# Nanobody substitutions at a proline loop of Killer protein

A proline, flanked by leucine and glycine, sits in a loop of Killer protein from Gammaproteobacteria. This loop and the neighbouring helices form the target site for a 117-residue nanobody. All structures and binding effects described here are computed predictions, not measurements.

Target sequence: MIKSFKSKKLKQFNSGDTSKVAQAHKKKIEIILNALDTATSINDLDLPGLDLHSYAEYTPTRWSLKVSANYRIFFEWDGANVRNVDYDDPH

Starting binder sequence: QLQLVESGGGLVQAGGSLRLSCTASGSTKAMGWFRQGPGKEREFVAYISRDSGITYYADSVKGRFTISRDNAKNTLYLQMNSLKSEDTAVYYCAARFKVGGRSEDVWGKGTRVTVSS

The two are predicted to dock like this:
Amino acid sequence: MIKSFKSKKLKQFNSGDTSKVAQAHKKKIEIILNALDTATSINDLDLPGLDLHSYAEYTPTRWSLKVSANYRIFFEWDGANVRNVDYDDPH
Amino acid sequence: QLQLVESGGGLVQAGGSLRLSCTASGSTKAMGWFRQGPGKEREFVAYISRDSGITYYADSVKGRFTISRDNAKNTLYLQMNSLKSEDTAVYYCAARFKVGGRSEDVWGKGTRVTVSS
């Protein structure tokens, strides 16, 4: 389950207000947020087209899933839940 | 060289049913179905985890389509019921494969589904 958001835009999106994100990204963001909310292990997020990536240099480990060429959703995994969901250009 | 081969596409009348299959040349991690309708971008249809414990569906197909897999046969299925003209598309199988210690995406060539009114 998603326990917290760092991104205000994604928090609003998750509660039904999708107006703060680009139209082209809305379907992909919806799929990713649903996957994050239902996942029971990190391997459940290793899905075709989402390019799951880990950043072990962070404490706790930071993960990301691809929205577009320029935008990713970032999160932390605590063994059961997803925290600090963020939306950023990884550049 | 890992390959995915879809089958089961064809012409079906609206309200009808069709079952797609996708055979992988080896073991896979998560698999999924995508589709591309005429003049549209490729869109997600459904995902399934390796152990079939977790499934995700696009809202447009929930309640009508069922994804499943048989890991002993390296085969992914999509049962499509209550078909609509909007379901007309080329359907692509996709999988995560472990190659040289990394996971990568592999895509099939697609199978065409046409839903007539």

Residues are numbered sequentially along each chain, without an antibody numbering scheme. Initially, binder Y47, A94, R96 and D105 surround the proline, target P48, while binder F44 and Y56 reach the target's helical I31 and A35. The starting design is the first running best, and each variant is built on and compared with the running best of the moment.

## D105R

Binder D105 rests against target P48 and hydrogen-bonds to the G49 backbone. Arginine here is predicted to impair binding severely. No reliable pose emerges; the longer, positive side chain may be unable to replace the carboxylate.

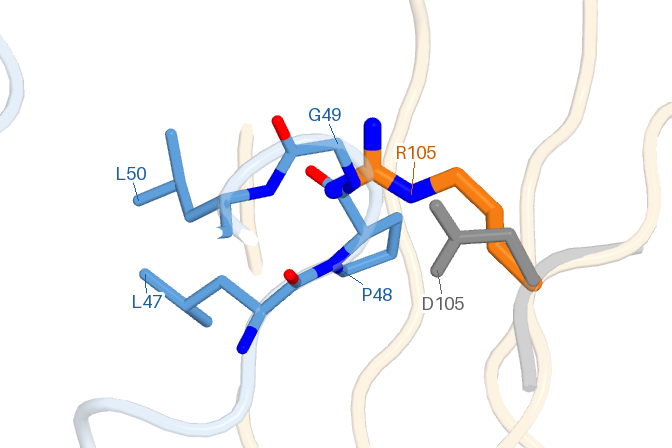
D105R overlaid on the earlier pose near target P48 and G49, with the old side chain gray, the new one orange and target residues blue. Dashes in these pictures mark polar contacts in a single prediction; the description keeps to bonds found in a majority of the models.

## S103E

Binder S103, which only grazes target D46, becomes glutamate. Predicted affinity decreases. The new carboxylate lies near that of D46, so repulsion is the likely cause.

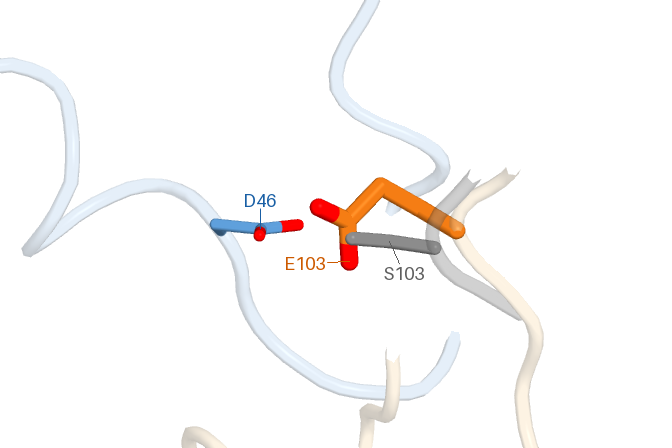
S103E beside target D46.

## A30G + G32K

Binder A30 lies against target L47, and binder G32 just reaches P48. Substituting glycine and lysine is expected to hurt greatly. The complex cannot be modelled with confidence, and either lost packing or crowding by lysine could be responsible.

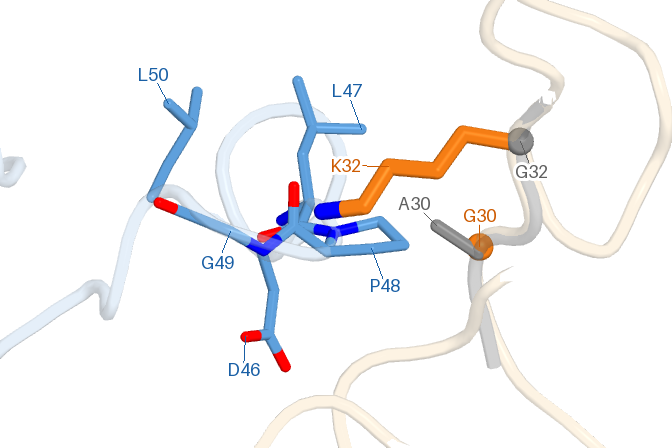
A30G + G32K overlaid on the earlier pose near target L47 and P48.

## Y56R

Arginine replaces binder Y56, which contacts target A35 and L47. The variant is inferior by the score. R56 touches and hydrogen-bonds to target T38 instead, apparently a poor exchange for nonpolar packing.

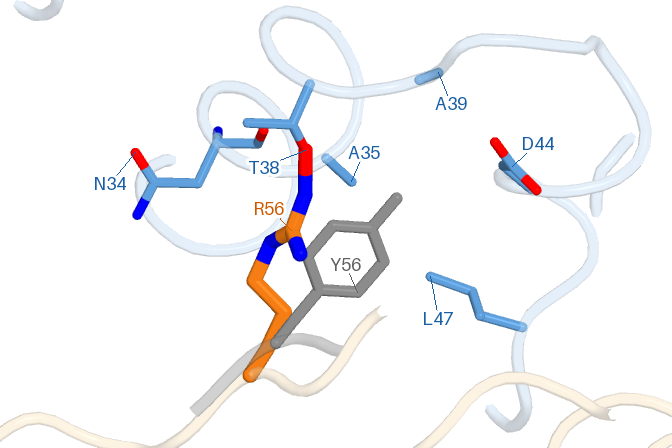
Y56R with target A35, T38 and L47.

## A30M + Y47V

Binder A30 and Y47 both touch target L47, and Y47 also meets P48 and hydrogen-bonds to its backbone. With methionine and valine, predicted affinity decreases sharply. The pose is uncertain, and added bulk at 30 cannot be separated from the missing ring at 47.

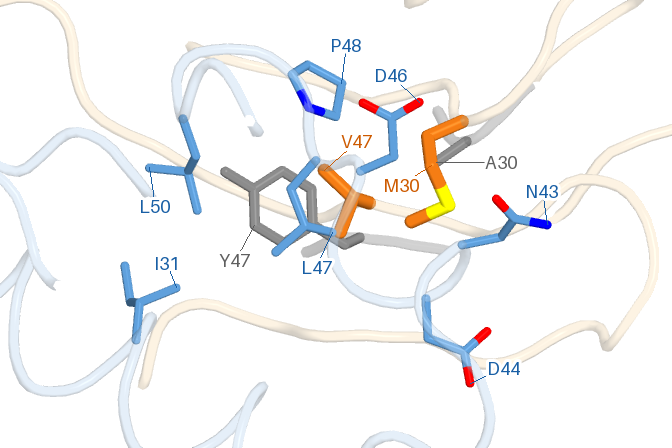
A30M + Y47V near target I31, L47 and P48.

## R96G

Binder R96 lies across target D46, L47 and P48, forming a salt bridge with D46. Glycine is predicted to impair binding greatly. No dependable pose remains, plausibly because charge pairing and packing disappear together.

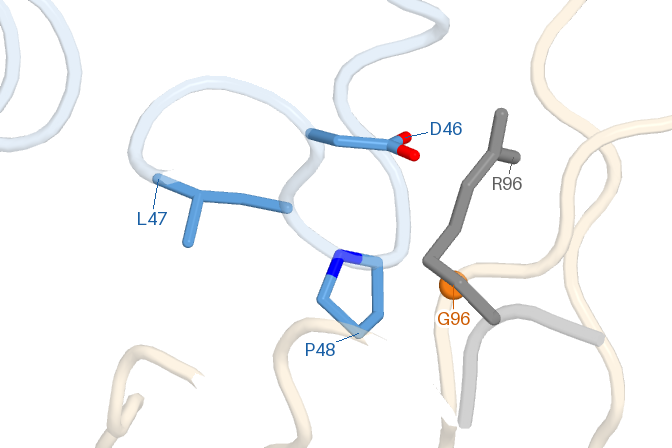
R96G with target D46, L47 and P48.

## D51Y

Binder D51, which has no consistent target contact, becomes tyrosine. This is expected to hurt. Y51 finds no steady partner either, while binder Y47 gains target I31 and binder I54 loses target D44. These contacts do not clearly explain the result.

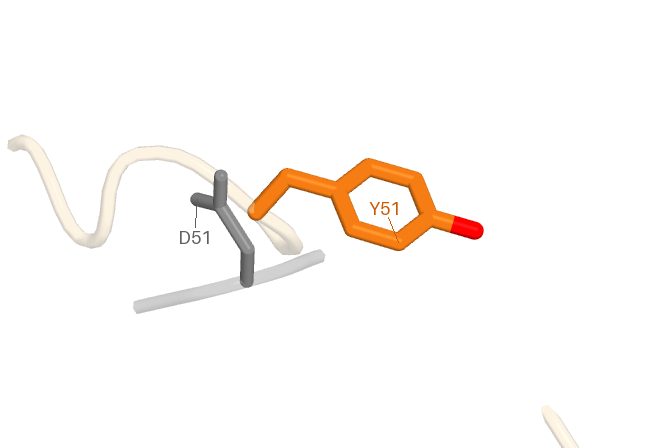
D51Y, with no target residue near enough to draw.

## Y56A

Alanine removes the binder ring that meets target A35 and L47. Predicted affinity decreases. A56 makes no lasting contact, which, together with Y56R, suggests that this position benefits from a large aromatic surface.

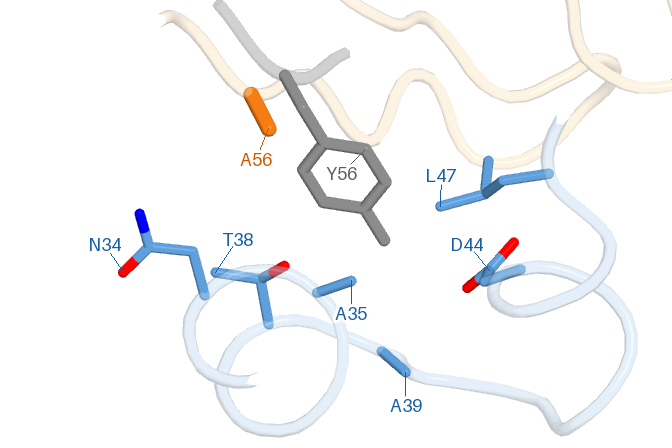
Y56A with target N34, A35 and L47.

## S49M

Binder S49 makes only marginal contact with target D44. Methionine is predicted to improve binding, and this variant becomes the running best. M49 packs against target A35, A39 and D44, probably filling space that serine leaves open with its flexible, nonpolar chain.

Binder D51 now hydrogen-bonds to target S41 and makes a backbone hydrogen bond with D44, and binder Y47 reaches target I31. The salt bridge from binder E43 to target K27 is lost, as is the contact of binder I54 with D44.

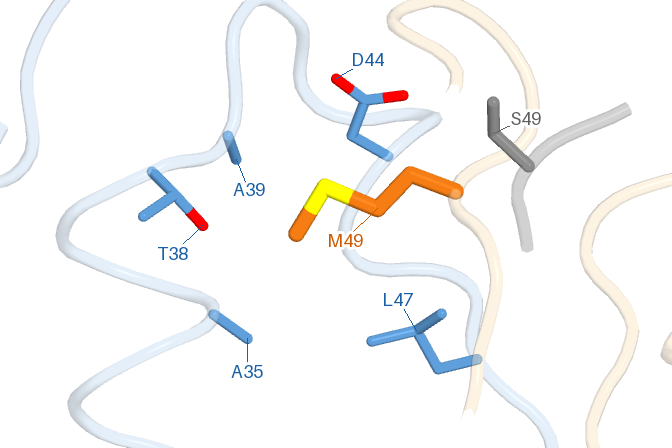
S49M with target A35, A39 and D44.

## D105L

Leucine replaces binder D105, which touches target P48 and bonds to the G49 backbone. The result is far inferior by the score and has no trustworthy pose. Leucine is roughly similar in shape, so the missing hydrogen-bonding group may be what matters.

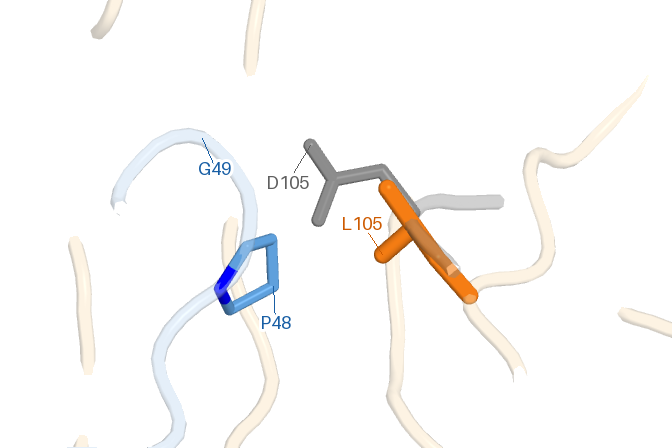
D105L beside target P48 and G49.

## D51H

Binder D51 bonds to target S41 and, through a backbone hydrogen bond, to the like-charged D44. Histidine is expected to hurt badly. H51 holds no steady contact and binder M49 loses target A39, although contacts with target K27 and P48 return. Aspartate's hydrogen bonds seem to outweigh any repulsion.

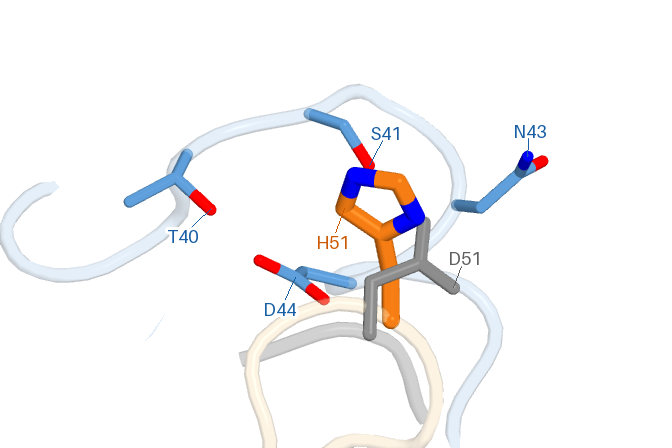
D51H near target S41, N43 and D44.

## I54K

Binder I54, now resting on target T38, becomes lysine. Predicted affinity increases, and the substitution joins S49M in the running best. K54 still touches T38, binder M49 gains that contact too, and binder D51 packs against target S41. Binder A30 and Y47 lose target L47 and I31, respectively. A positive charge may suit this acidic region, although no new salt bridge appears.

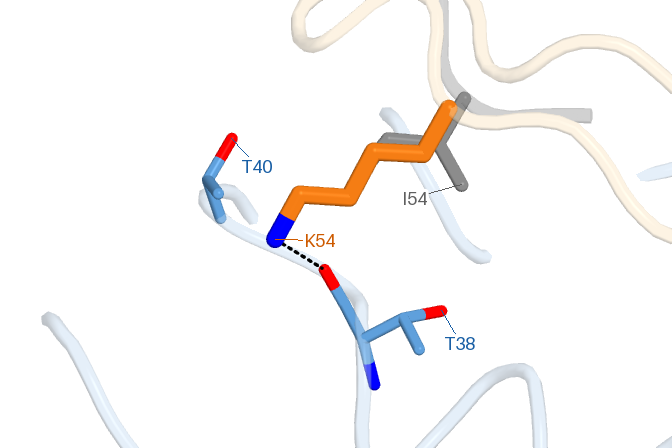
I54K with target T38 and T40.

## D105E

Glutamate lengthens binder D105 by one methylene where it meets target P48 and G49. It is predicted to impair binding. Both contacts persist, and binder K29 and A30 regain target D46 and L47. However, binder M49 and D51 lose packing with target T38 and S41, so a small shift across the interface may account for the cost.

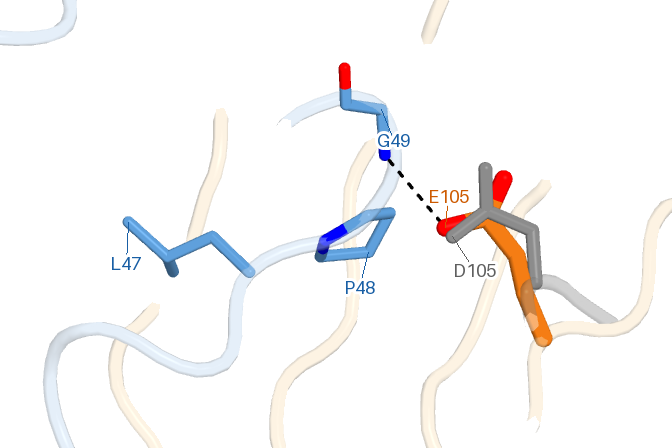
D105E beside target L47, P48 and G49.

## R50P + D105E

Binder R50 touches target N43 and has a backbone hydrogen bond with D44, while binder D105 meets P48 and G49. Proline and glutamate together are expected to help, and both enter the running best.

P50 sits against target N43 and D44, E105 keeps the aspartate's contacts, and binder A30 regains target L47. Since D105E alone is unfavourable, the gain points to R50P, at least alongside E105. Proline may stiffen the binder loop in a shape that fits the target.

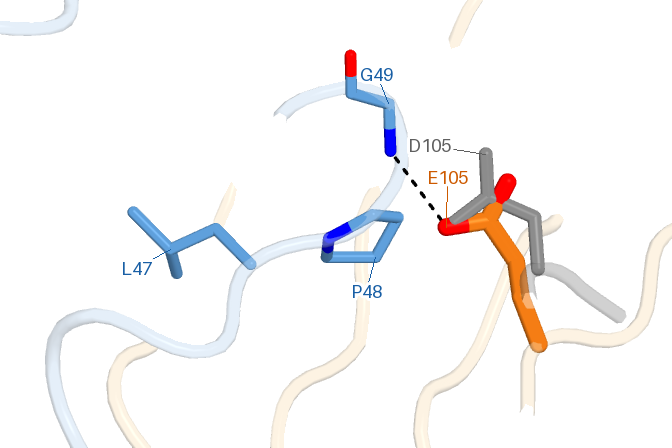
D105E in the paired variant, with target L47, P48 and G49.

## A30L + S52A

Binder A30 contacts target L47, while binder S52 touches T40 and makes both side-chain and backbone hydrogen bonds with D44. With leucine and alanine, predicted affinity decreases steeply.

L30 has no stable contact, and binder M31 meets target L47 and P48 instead. A52 loses the hydroxyl's bond, and hydrogen bonds from binder D51 to target N43 and binder K54 to the T38 backbone also vanish. Either substitution could be responsible.

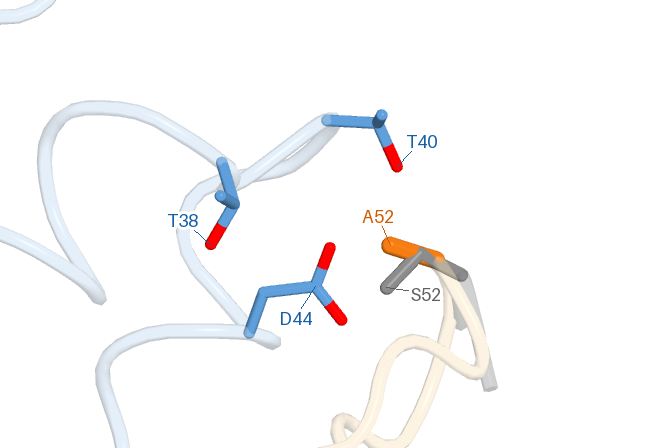
S52A with target T38, T40 and D44.

## E105V

Valine replaces binder E105, the partner of target P48 and the G49 backbone. By the score, this variant is far inferior. V105 retains the packing but not the hydrogen bond, and contacts with target A39, N43 and the T38 backbone lapse, though binder Y56 gains a bond to T38. As with leucine and arginine, losing the carboxylate is the probable cause.

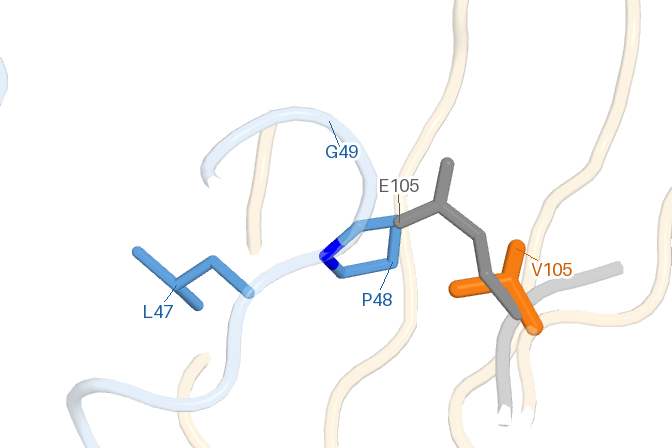
E105V beside target P48 and G49.

## M49L + D51R

Binder M49 covers target A35, A39 and D44, and binder D51 bonds with S41, N43 and D44. Leucine and arginine are predicted to impair binding. L49 keeps only D44, R51 has no steady partner, and binder P50 loses its packing. Restored salt bridges to target K27 and D46 apparently cannot compensate, but neither substitution's share is isolated.

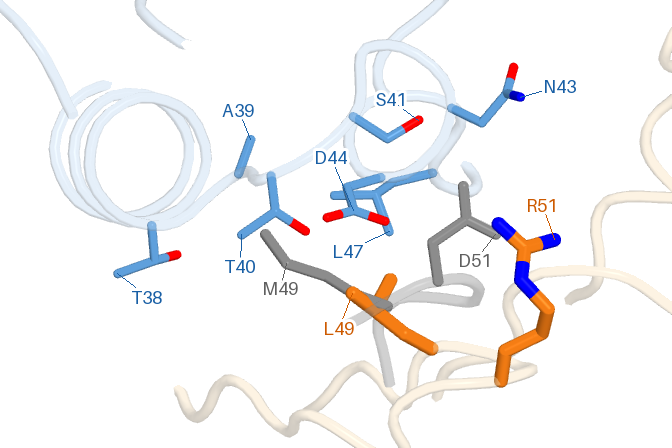
M49L + D51R near target A39, S41, N43 and D44.

## R96D

Aspartate reverses the charge of binder R96, which pairs with target D46 and lies on L47 and P48. This is expected to hurt severely. D96 still touches D46 and P48 but misses L47, and repulsion probably replaces the salt bridge.

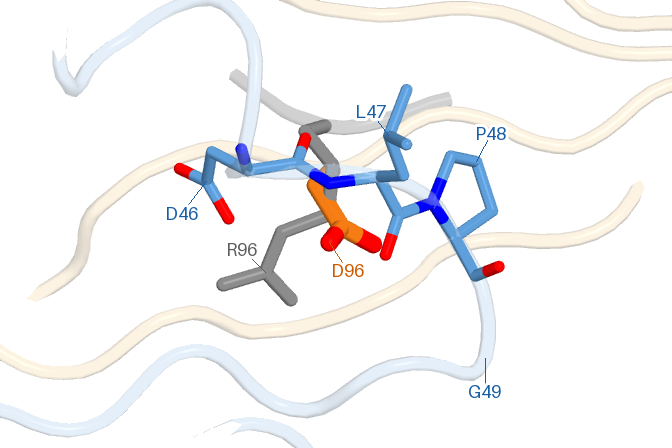
R96D with target D46, L47 and P48.

## A30L + R96Y

Binder A30 and R96 share target L47, and R96 also engages D46 and P48. Substituting leucine and tyrosine greatly decreases predicted affinity. No convincing pose is found; crowding at 30, the lost positive charge at 96, or both may contribute.

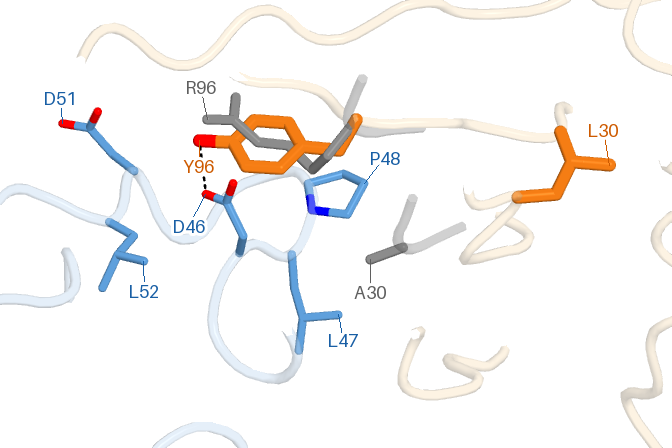
A30L + R96Y near target D46, L47 and P48.

## The overall best design

The best design carries S49M + R50P + I54K + D105E. It is far superior to the start by the score, and its interface is modelled with confidence.

Final binder sequence: QLQLVESGGGLVQAGGSLRLSCTASGSTKAMGWFRQGPGKEREFVAYIMPDSGKTYYADSVKGRFTISRDNAKNTLYLQMNSLKSEDTAVYYCAARFKVGGRSEEVWGKGTRVTVSS

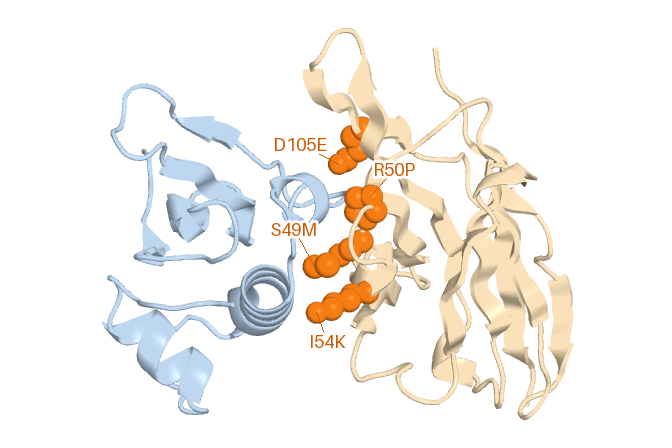
The final complex, with the target pale blue, the binder pale orange and side chains that differ from the start as orange spheres.

## What this target wants from a binder

At the target's D46–G49 loop, the predictions favor arginine at binder 96, combining a salt bridge with packing on L47 and P48. They also favor a carboxylate at binder 105 for the G49 backbone, though glutamate comes out ahead of aspartate only when accompanied by R50P. Serine at binder 103 hydrogen-bonds to target D46.

Along target A35–D44, they favor methionine at binder 49 for packing, proline at 50, aspartate at 51 for hydrogen bonds, and lysine at 54 beside target T38. Aromatic binder Y56 finishes against target I31 and N34. Binder A30, G32, Y47 and S52 look worth keeping, although they are changed only in pairs.

The predictions argue against removing the binder's charge at 96 or 105, placing an acid beside target D46, stripping the ring from binder 56, or putting bulky residues at binder 51.